The chemical problem at this site is to cover exposed hydrocarbon while accommodating the charges around it. The target, Protein required for attachment to host cells (possibly one domain of it), offers mostly loops, where methionine, leucine, proline and valine lie beside acidic groups and an arginine.

Target sequence: MKPIKTWIVLADAQTVRVAVNDGPGKGVYGHHVEGLVPPEVTELSDAPGMTNAPNGPNRGGISNPDLKGQAVAGFATDIVAYLDRFFQDSAFQRLVLIAPPAMLGVLRQTLSAPLRDALLGDMPKDLTHLPLDDLPAHLEDMMVV

The starting design is an 82-residue minibinder that faces the site with helices 1 and 3.

Starting sequence: GFTRAELREIRDLSRAVRDLFRIVVGRSPIRLTHDQMMARYRELRRELRRIERDFEGAPKDPRVQNILYTLNVIEEKLDAMQ

Backbone model:
Amino acid sequence: MKPIKTWIVLADAQTVRVAVNDGPGKGVYGHHVEGLVPPEVTELSDAPGMTNAPNGPNRGGISNPDLKGQAVAGFATDIVAYLDRFFQDSAFQRLVLIAPPAMLGVLRQTLSAPLRDALLGDMPKDLTHLPLDDLPAHLEDMMVV
Amino acid sequence: GFTRAELREIRDLSRAVRDLFRIVVGRSPIRLTHDQMMARYRELRRELRRIERDFEGAPKDPRVQNILYTLNVIEEKLDAMQ
Repeated sequence: MKPIKTWIVLADAQTVRVAVNDGPGKGVYGHHVEGLVPPEVTELSDAPGMTNAPNGPNRGGISNPDLKGQAVAGFATDIVAYLDRFFQDSAFQRLVLIAPPAMLGVLRQTLSAPLRDALLGDMPKDLTHLPLDDLPAHLEDMMVV
Repeated sequence: GFTRAELREIRDLSRAVRDLFRIVVGRSPIRLTHDQMMARYRELRRELRRIERDFEGAPKDPRVQNILYTLNVIEEKLDAMQ
């Protein structure tokens, strides 16, 4: 029987990892991700820049570009483009997305139609630091690992 | 897409197929004879055929396709047990 490869994407706003499953009972192993640059995080607070930014020449107005949201959306776009390239080359046939709720929402909105059609499931968790040996236990309700 | 009830049925079938896989490969405390495993396999296969027939779009849905793939792996392992 021809094996079906599933890519399990573990992402947050700053990190992406990819694990691979080659079929039921086969466990997971890492795919080496190259060429993805995480966004620079230049703002650690959501305080309005004009009222709480001592460095700015502010006069009480509030200007609130969503720099964190834009960086997350940009990173999600780069991740999806990466997945599309490998999917078009038949590197995998099924996709799982695991990311915190905000990042997961953006990733789901950004998926191409082919990737959306391959999406087996998703999980609103930050597992980017999880040892891969522990990953199968998190997938028990979604797939046989 | 699928209704809430249909999604629940797909999820329940996926869990049942996972449970049978674990029994077949010896990763479950539940022990079945080969005949019992085959009977359970046939039951789950019939459930999948019903879903593929009755739920619009089911044959192309990745969750349904994954259930089918796992059932095919189970069948291969059961055939090897002779």

All structures and binding outcomes here are computed, and only experiments could confirm them. Each candidate makes replacements in the binder and is compared with the template, the best design so far.

## Positions 27 and 62

Does the candidate with Arg27 to Lys and Pro62 to Val hold the target more tightly?

Result: Seemingly yes, with a large predicted gain. Pro62, in helix 3, lies against target Ala118 and Leu119, whereas valine reaches target Arg94, Asp117, Ala118 and Leu120. Loop residue 27 goes from grazing the target to no lasting contact. Valine's broader packing is the likelier cause, though the replacements are not separated. Both enter the template.

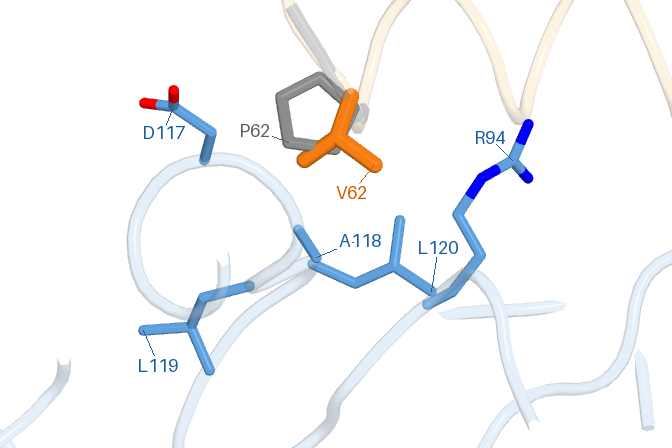
Pro62 to Val near target Arg94, Ala118 and Leu120, with the old side chain gray, the new one orange and target residues blue. Here and below, any dashes link polar atoms that lie close in one sampled model; some don't hold up in repeat predictions, and the text doesn't count them.

## Positions 63, 69 and 76

If the template acquires Arg63 to Lys, Tyr69 to Ala and Glu76 to Arg, which way would binding move?

Result: Sharply downward, the prediction says. Tyr69 covers target Met1, Ile4 and Pro24 and hydrogen-bonds to the Ile4 backbone; alanine has neither the ring nor the hydroxyl for this. Lys63 retreats from target Leu120, and binder positions 72, 73 and 76 all lose target Met1. Much of helix 3 apparently comes loose.

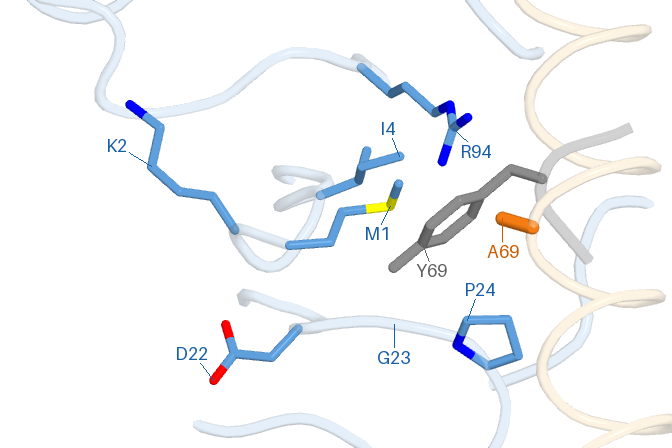
Tyr69 to Ala near target Met1, Ile4 and Pro24.

## Positions 18 and 70

Are Arg18 to Tyr and Thr70 to Phe gain-of-affinity replacements?

Result: No, predicted affinity drops steeply, and no reliable bound arrangement emerges. In the template, Arg18 on helix 1 forms a salt bridge with target Asp141 and a hydrogen bond to the Glu140 backbone, and shares target Val144 with Thr70. Tyrosine cannot supply the charge, and two new rings may crowd this spot.

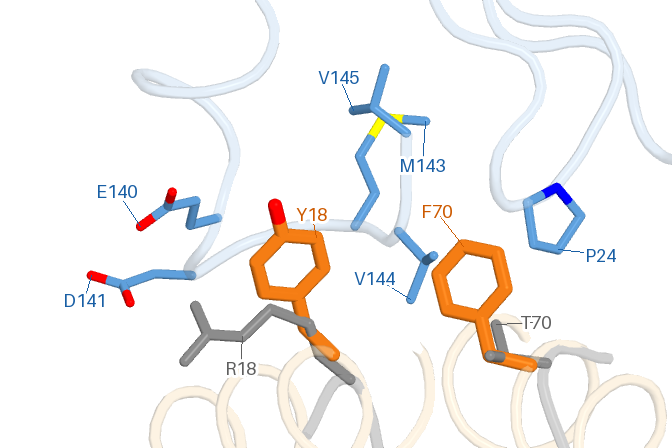
Arg18 to Tyr and Thr70 to Phe near target Glu140, Asp141 and Val144.

## Positions 21 and 65

Do Phe21 to Trp and Gln65 to Tyr tighten the binder's hold?

Result: Seemingly not; its predicted grip loosens greatly. On helix 1, tryptophan meets the same target residues as phenylalanine: Pro24, Gly25 and Val144. Tyr65, like glutamine, only brushes the target. These contacts leave the loss unexplained.

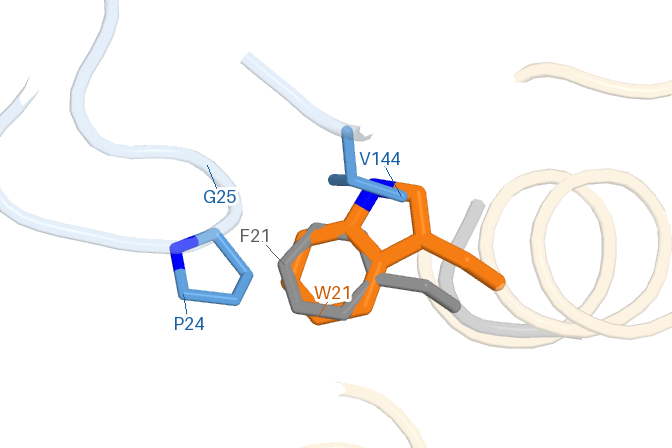
Phe21 to Trp near target Pro24, Gly25 and Val144.

## Positions 14, 62 and 70

With Ser14 to Val, Val62 to Tyr and Thr70 to Val, where would binding go?

Result: Far downward, by prediction. Val14 packs against target Met142 and Met143, Val70 adds target Pro24, and helix 1 gains salt bridges, yet Tyr62 gives up target Leu120. A ring may fit poorly where valine sits, but the contacts hardly account for so large a fall.

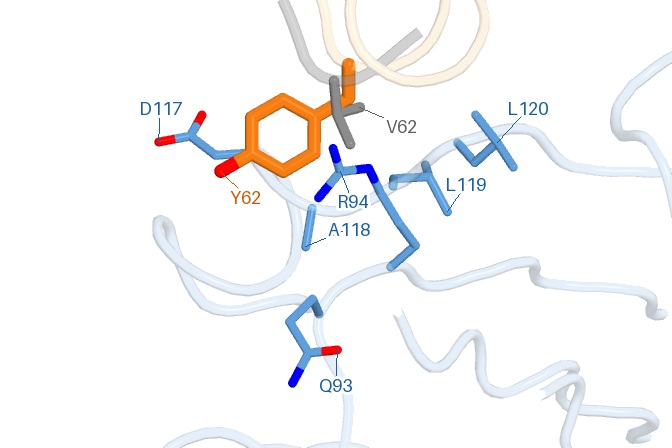
Val62 to Tyr near target Arg94, Ala118 and Leu120.

## Positions 29 and 62

Do Pro29 to Arg and Val62 to Pro raise affinity?

Result: No, they reduce predicted affinity. Loop position 29 has no stable contact either way. Pro62 touches target Ala118, Leu119 and Leu120 but loses Arg94 and Asp117, and a new salt bridge from binder Arg15 to target Asp141 evidently fails to compensate. This supports valine's role in the first candidate.

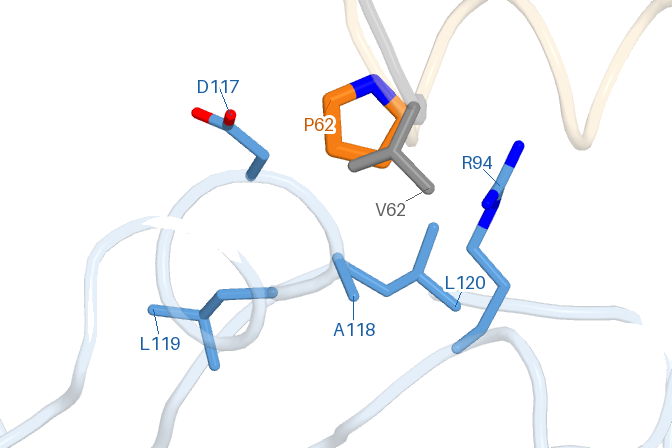
Val62 to Pro near target Arg94 and Asp117 through Leu120.

## Positions 62 and 76

Does the candidate with Val62 to Ile and Glu76 to Asp grip more firmly?

Result: Seemingly not; its modelled hold is much weaker. Isoleucine, just one carbon larger, loses target Asp117 and Leu120. The shorter Asp76 scarcely reaches target Met1, which binder Val73 also releases. Small changes in length may unsettle both ends of this helix's interface.

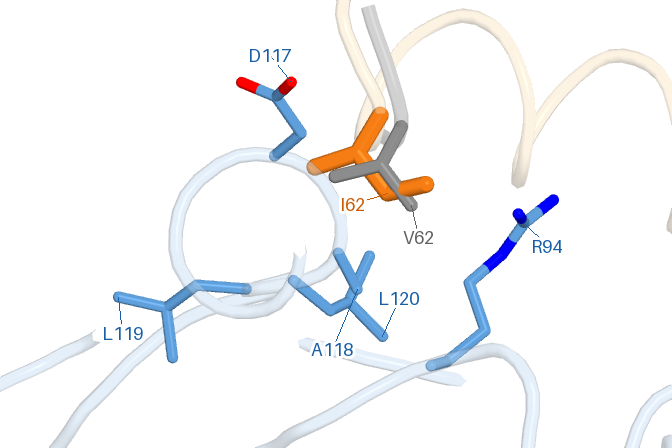
Val62 to Ile near target Arg94, Asp117 and Leu120.

## Positions 15 and 66

Suppose the template takes Arg15 to Met and Asn66 to Phe: how would binding shift?

Result: Steeply downward in the prediction, with no dependable placement of the binder. Arg15 only skims target Asp141 in this template, but Asn66 hydrogen-bonds to target Arg94 and packs against it and Leu120. Phenylalanine adds bulk and cannot make that bond, so it is the stronger suspect.

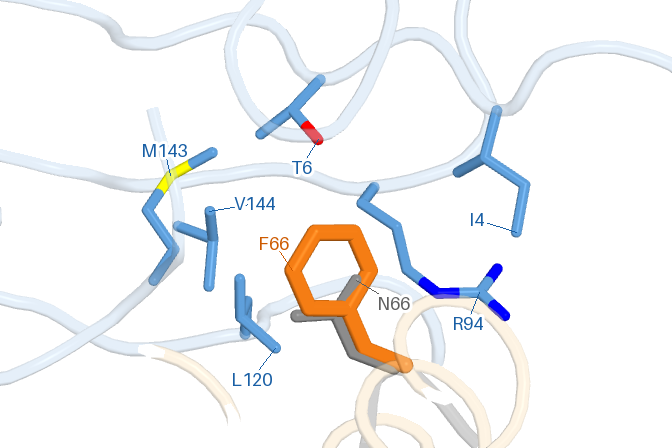
Asn66 to Phe near target Arg94, Leu120 and Met143.

## Positions 14, 70 and 72

Do Ser14 to Phe, Thr70 to Ile and Asn72 to Asp bring a gain of affinity?

Result: Yes, predicted affinity improves. Serine hardly reaches target Met142, whereas the phenylalanine ring spreads across target Asp141, Met142, Met143 and Val144. Ile70 keeps target Val144, and Asp72 keeps target Met1. Binder Arg15 and Arg22 gain salt bridges to target Asp141 and Glu140 respectively, while binder Arg63 leaves target Leu120. Better coverage of this loop plausibly explains the gain, though no replacement is isolated. All three join the template.

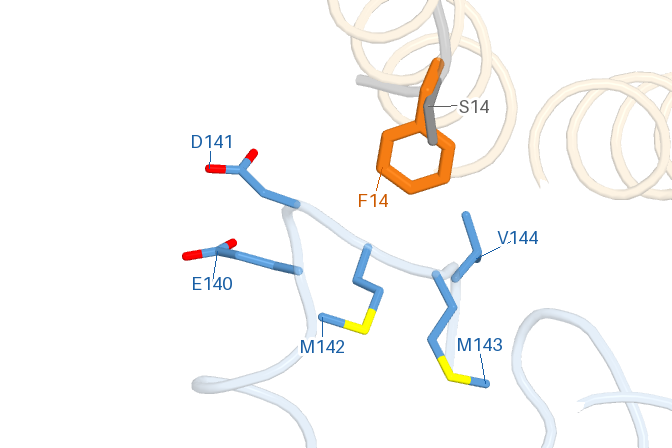
Ser14 to Phe near target Asp141 through Val144.

## Positions 15, 22 and 62

Is the target held more tightly after Arg15 to Met, Arg22 to His and Val62 to Arg?

Result: Seemingly not; the predicted grip loosens. Met15 and His22 forfeit the salt bridges to target Asp141 and Glu140. Arg62 hydrogen-bonds to the target's Asp117 backbone but loses Ala118 and Arg94, whose like charge may repel it. Binder Asn66 gains a hydrogen bond to the target's Met142 backbone, apparently too little to offset these losses.

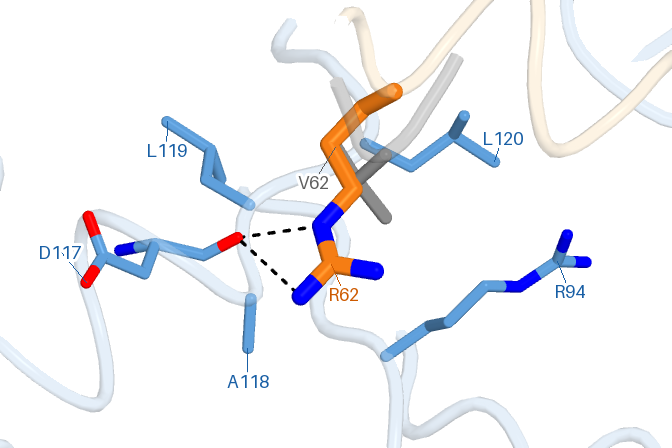
Val62 to Arg near target Arg94, Asp117 and Leu120.

## Positions 21, 72 and 76

Which way would Phe21 to Ile, Asp72 to Thr and Glu76 to Met move binding?

Result: Downward, by computation. Thr72 retains target Met1 and Met76 packs against it more fully, but Ile21 loses target Gly25. A flat ring probably covers glycine better than a branched chain does. The hydrogen bond from binder Gln65's backbone to target Arg94 also disappears.

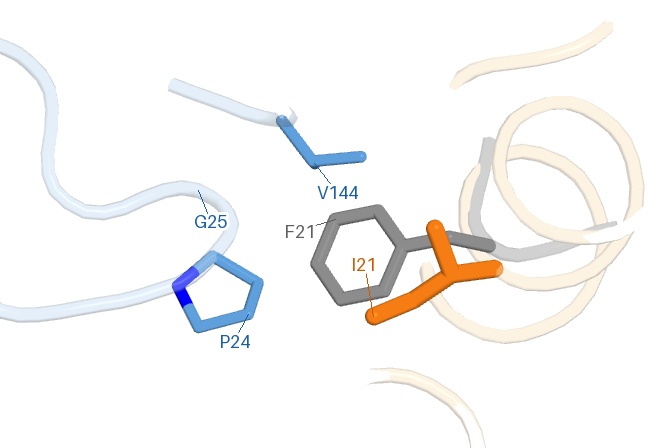
Phe21 to Ile near target Pro24, Gly25 and Val144.

## Positions 66 and 76

Are Asn66 to Ser and Glu76 to Gln affinity-raising replacements?

Result: No, predicted affinity is about unchanged, so neither is kept. Serine loses the hydrogen bond to target Arg94 and most packing there and at Leu120, while Gln76 settles against target Met1. Either these effects cancel or both are small; the Asn66 bond appears dispensable here.

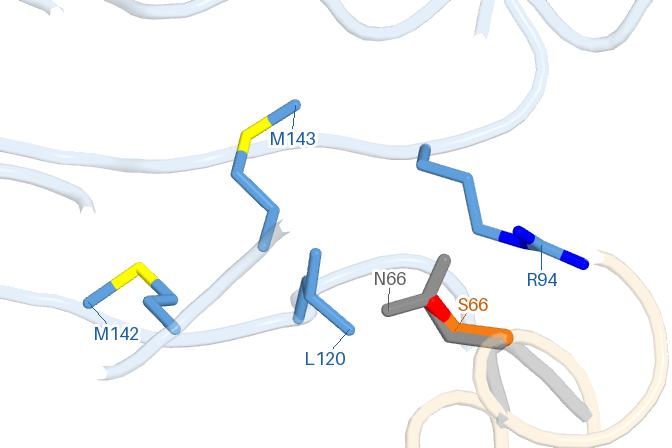
Asn66 to Ser near target Arg94 and Leu120.

## Positions 18, 21 and 66

Does the candidate with Arg18 to Glu, Phe21 to His and Asn66 to Trp hold on better?

Result: Seemingly not; its predicted grip is far looser, and its position on the target is uncertain. Glutamate puts negative charge where arginine paired with target Asp141. Histidine makes the ring over target Pro24 more polar, and tryptophan adds bulk beside target Arg94. Any of these could contribute.

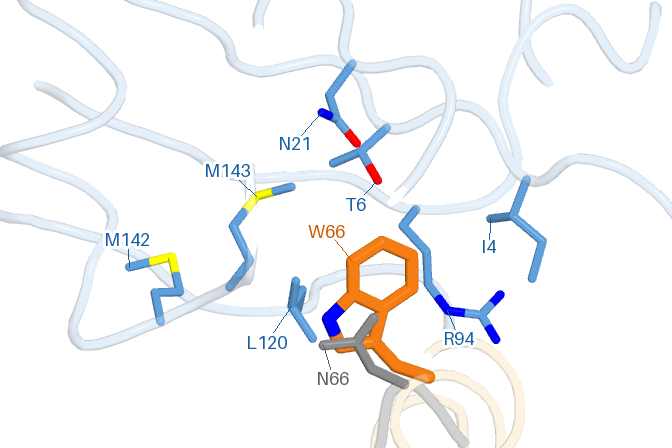
Asn66 to Trp near target Arg94, Leu120 and Met143.

## Positions 21, 65 and 66

If the template acquires Phe21 to Ala, Gln65 to Asn and Asn66 to Ser, what happens to binding?

Result: It most likely falls a long way, as modelled. Ala21 abandons target Pro24, Gly25 and Val144, and Asn65 loses its backbone hydrogen bond to target Arg94. Ser66 bonds to that arginine but loses its packing. Since serine was tolerated earlier, suspicion rests on the other two, especially the missing ring.

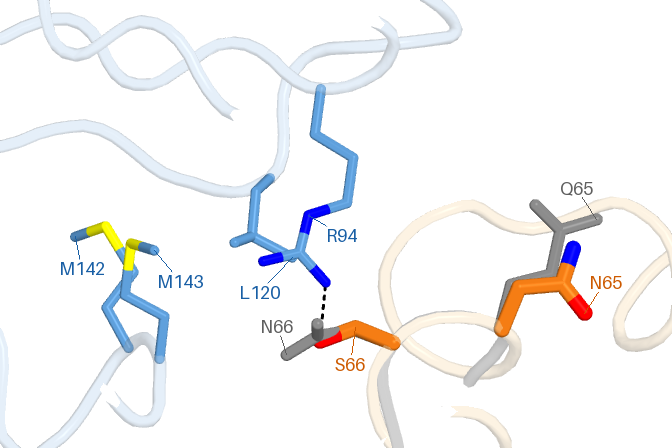
Asn66 to Ser and Gln65 to Asn near target Arg94 and Leu120.

## Positions 14 and 73

Do Phe14 to Val and Val73 to Trp improve affinity?

Result: No, computed affinity declines. Valine retains only target Met142 from the stretch that phenylalanine covers, and Trp73 meets the same target Met1 and Pro24 as before. Binder Arg18 gains a salt bridge to target Glu140 and binder Arg63 regains target Leu120, but the lost ring probably matters more.

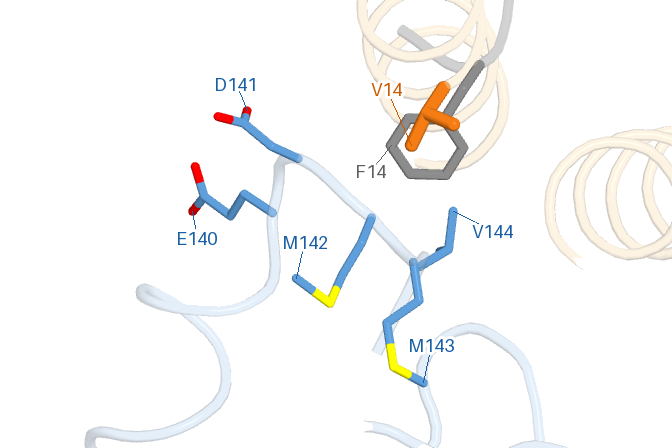
Phe14 to Val near target Asp141 through Val144.

## Positions 62 and 65

Do Val62 to Phe and Gln65 to Tyr give a firmer hold?

Result: Seemingly not; the predicted hold slackens greatly. Phe62 merely grazes target Leu119 and Leu120, losing valine's packing. Tyr65 reaches target Ile4 but drops the backbone hydrogen bond to target Arg94, and binder Asn66 stops packing against that arginine. The rings may push helix 3 out of place.

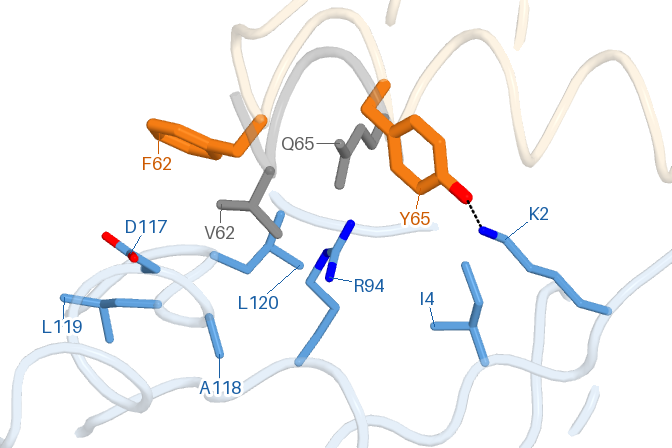
Val62 to Phe and Gln65 to Tyr near target Ile4, Arg94 and Leu120.

## Positions 66, 70 and 73

In which direction would Asn66 to Trp, Ile70 to Gln and Val73 to Glu send binding?

Result: Far downward, the model suggests. Trp66 adds target Ile4 and Met143 but loses its hydrogen bond to Arg94. Gln70 adds target Pro24 and bonds to the Val144 backbone, while Glu73 loses target Met1. Placing polar groups against hydrocarbon may cost more, in displaced water, than the new contacts return.

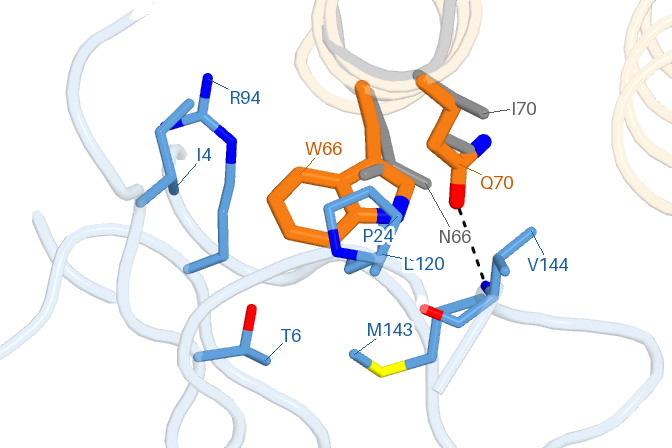
Asn66 to Trp and Ile70 to Gln near target Arg94, Met143 and Val144.

## What the predictions favor

The best design carries Ser14 to Phe, Arg27 to Lys, Pro62 to Val, Thr70 to Ile and Asn72 to Asp. It is predicted to bind far better than the start, with a confidently modelled interface.

Final sequence: GFTRAELREIRDLFRAVRDLFRIVVGKSPIRLTHDQMMARYRELRRELRRIERDFEGAPKDVRVQNILYILDVIEEKLDAMQ

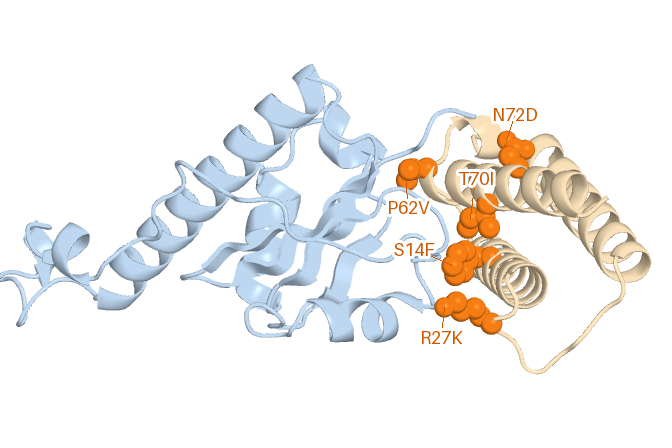
The final complex, with the target pale blue, the binder pale orange and side chains that differ from the start as orange spheres.

Because replacements come in groups, individual preferences are inferences. On helix 1, the predictions favor phenylalanine at 14 over the target's Met142 and Met143, and at 21 over its Pro24, Gly25 and Val144. They also favor arginines at 15, 18 and 22, facing the target's acidic Glu140 and Asp141.

On helix 3, they favor compact valine at 62 against target Arg94, Ala118 and Leu120, glutamine at 65, and a small polar residue at 66. Tyr69, Ile70 and Val73 cover the hydrocarbon of target Met1, Ile4, Pro24 and Val144. The predictions argue against aromatic rings at 62, 65 or 66, against shrinking the rings at 14, 21 or 69, and against removing the positive charges that face the acidic pair.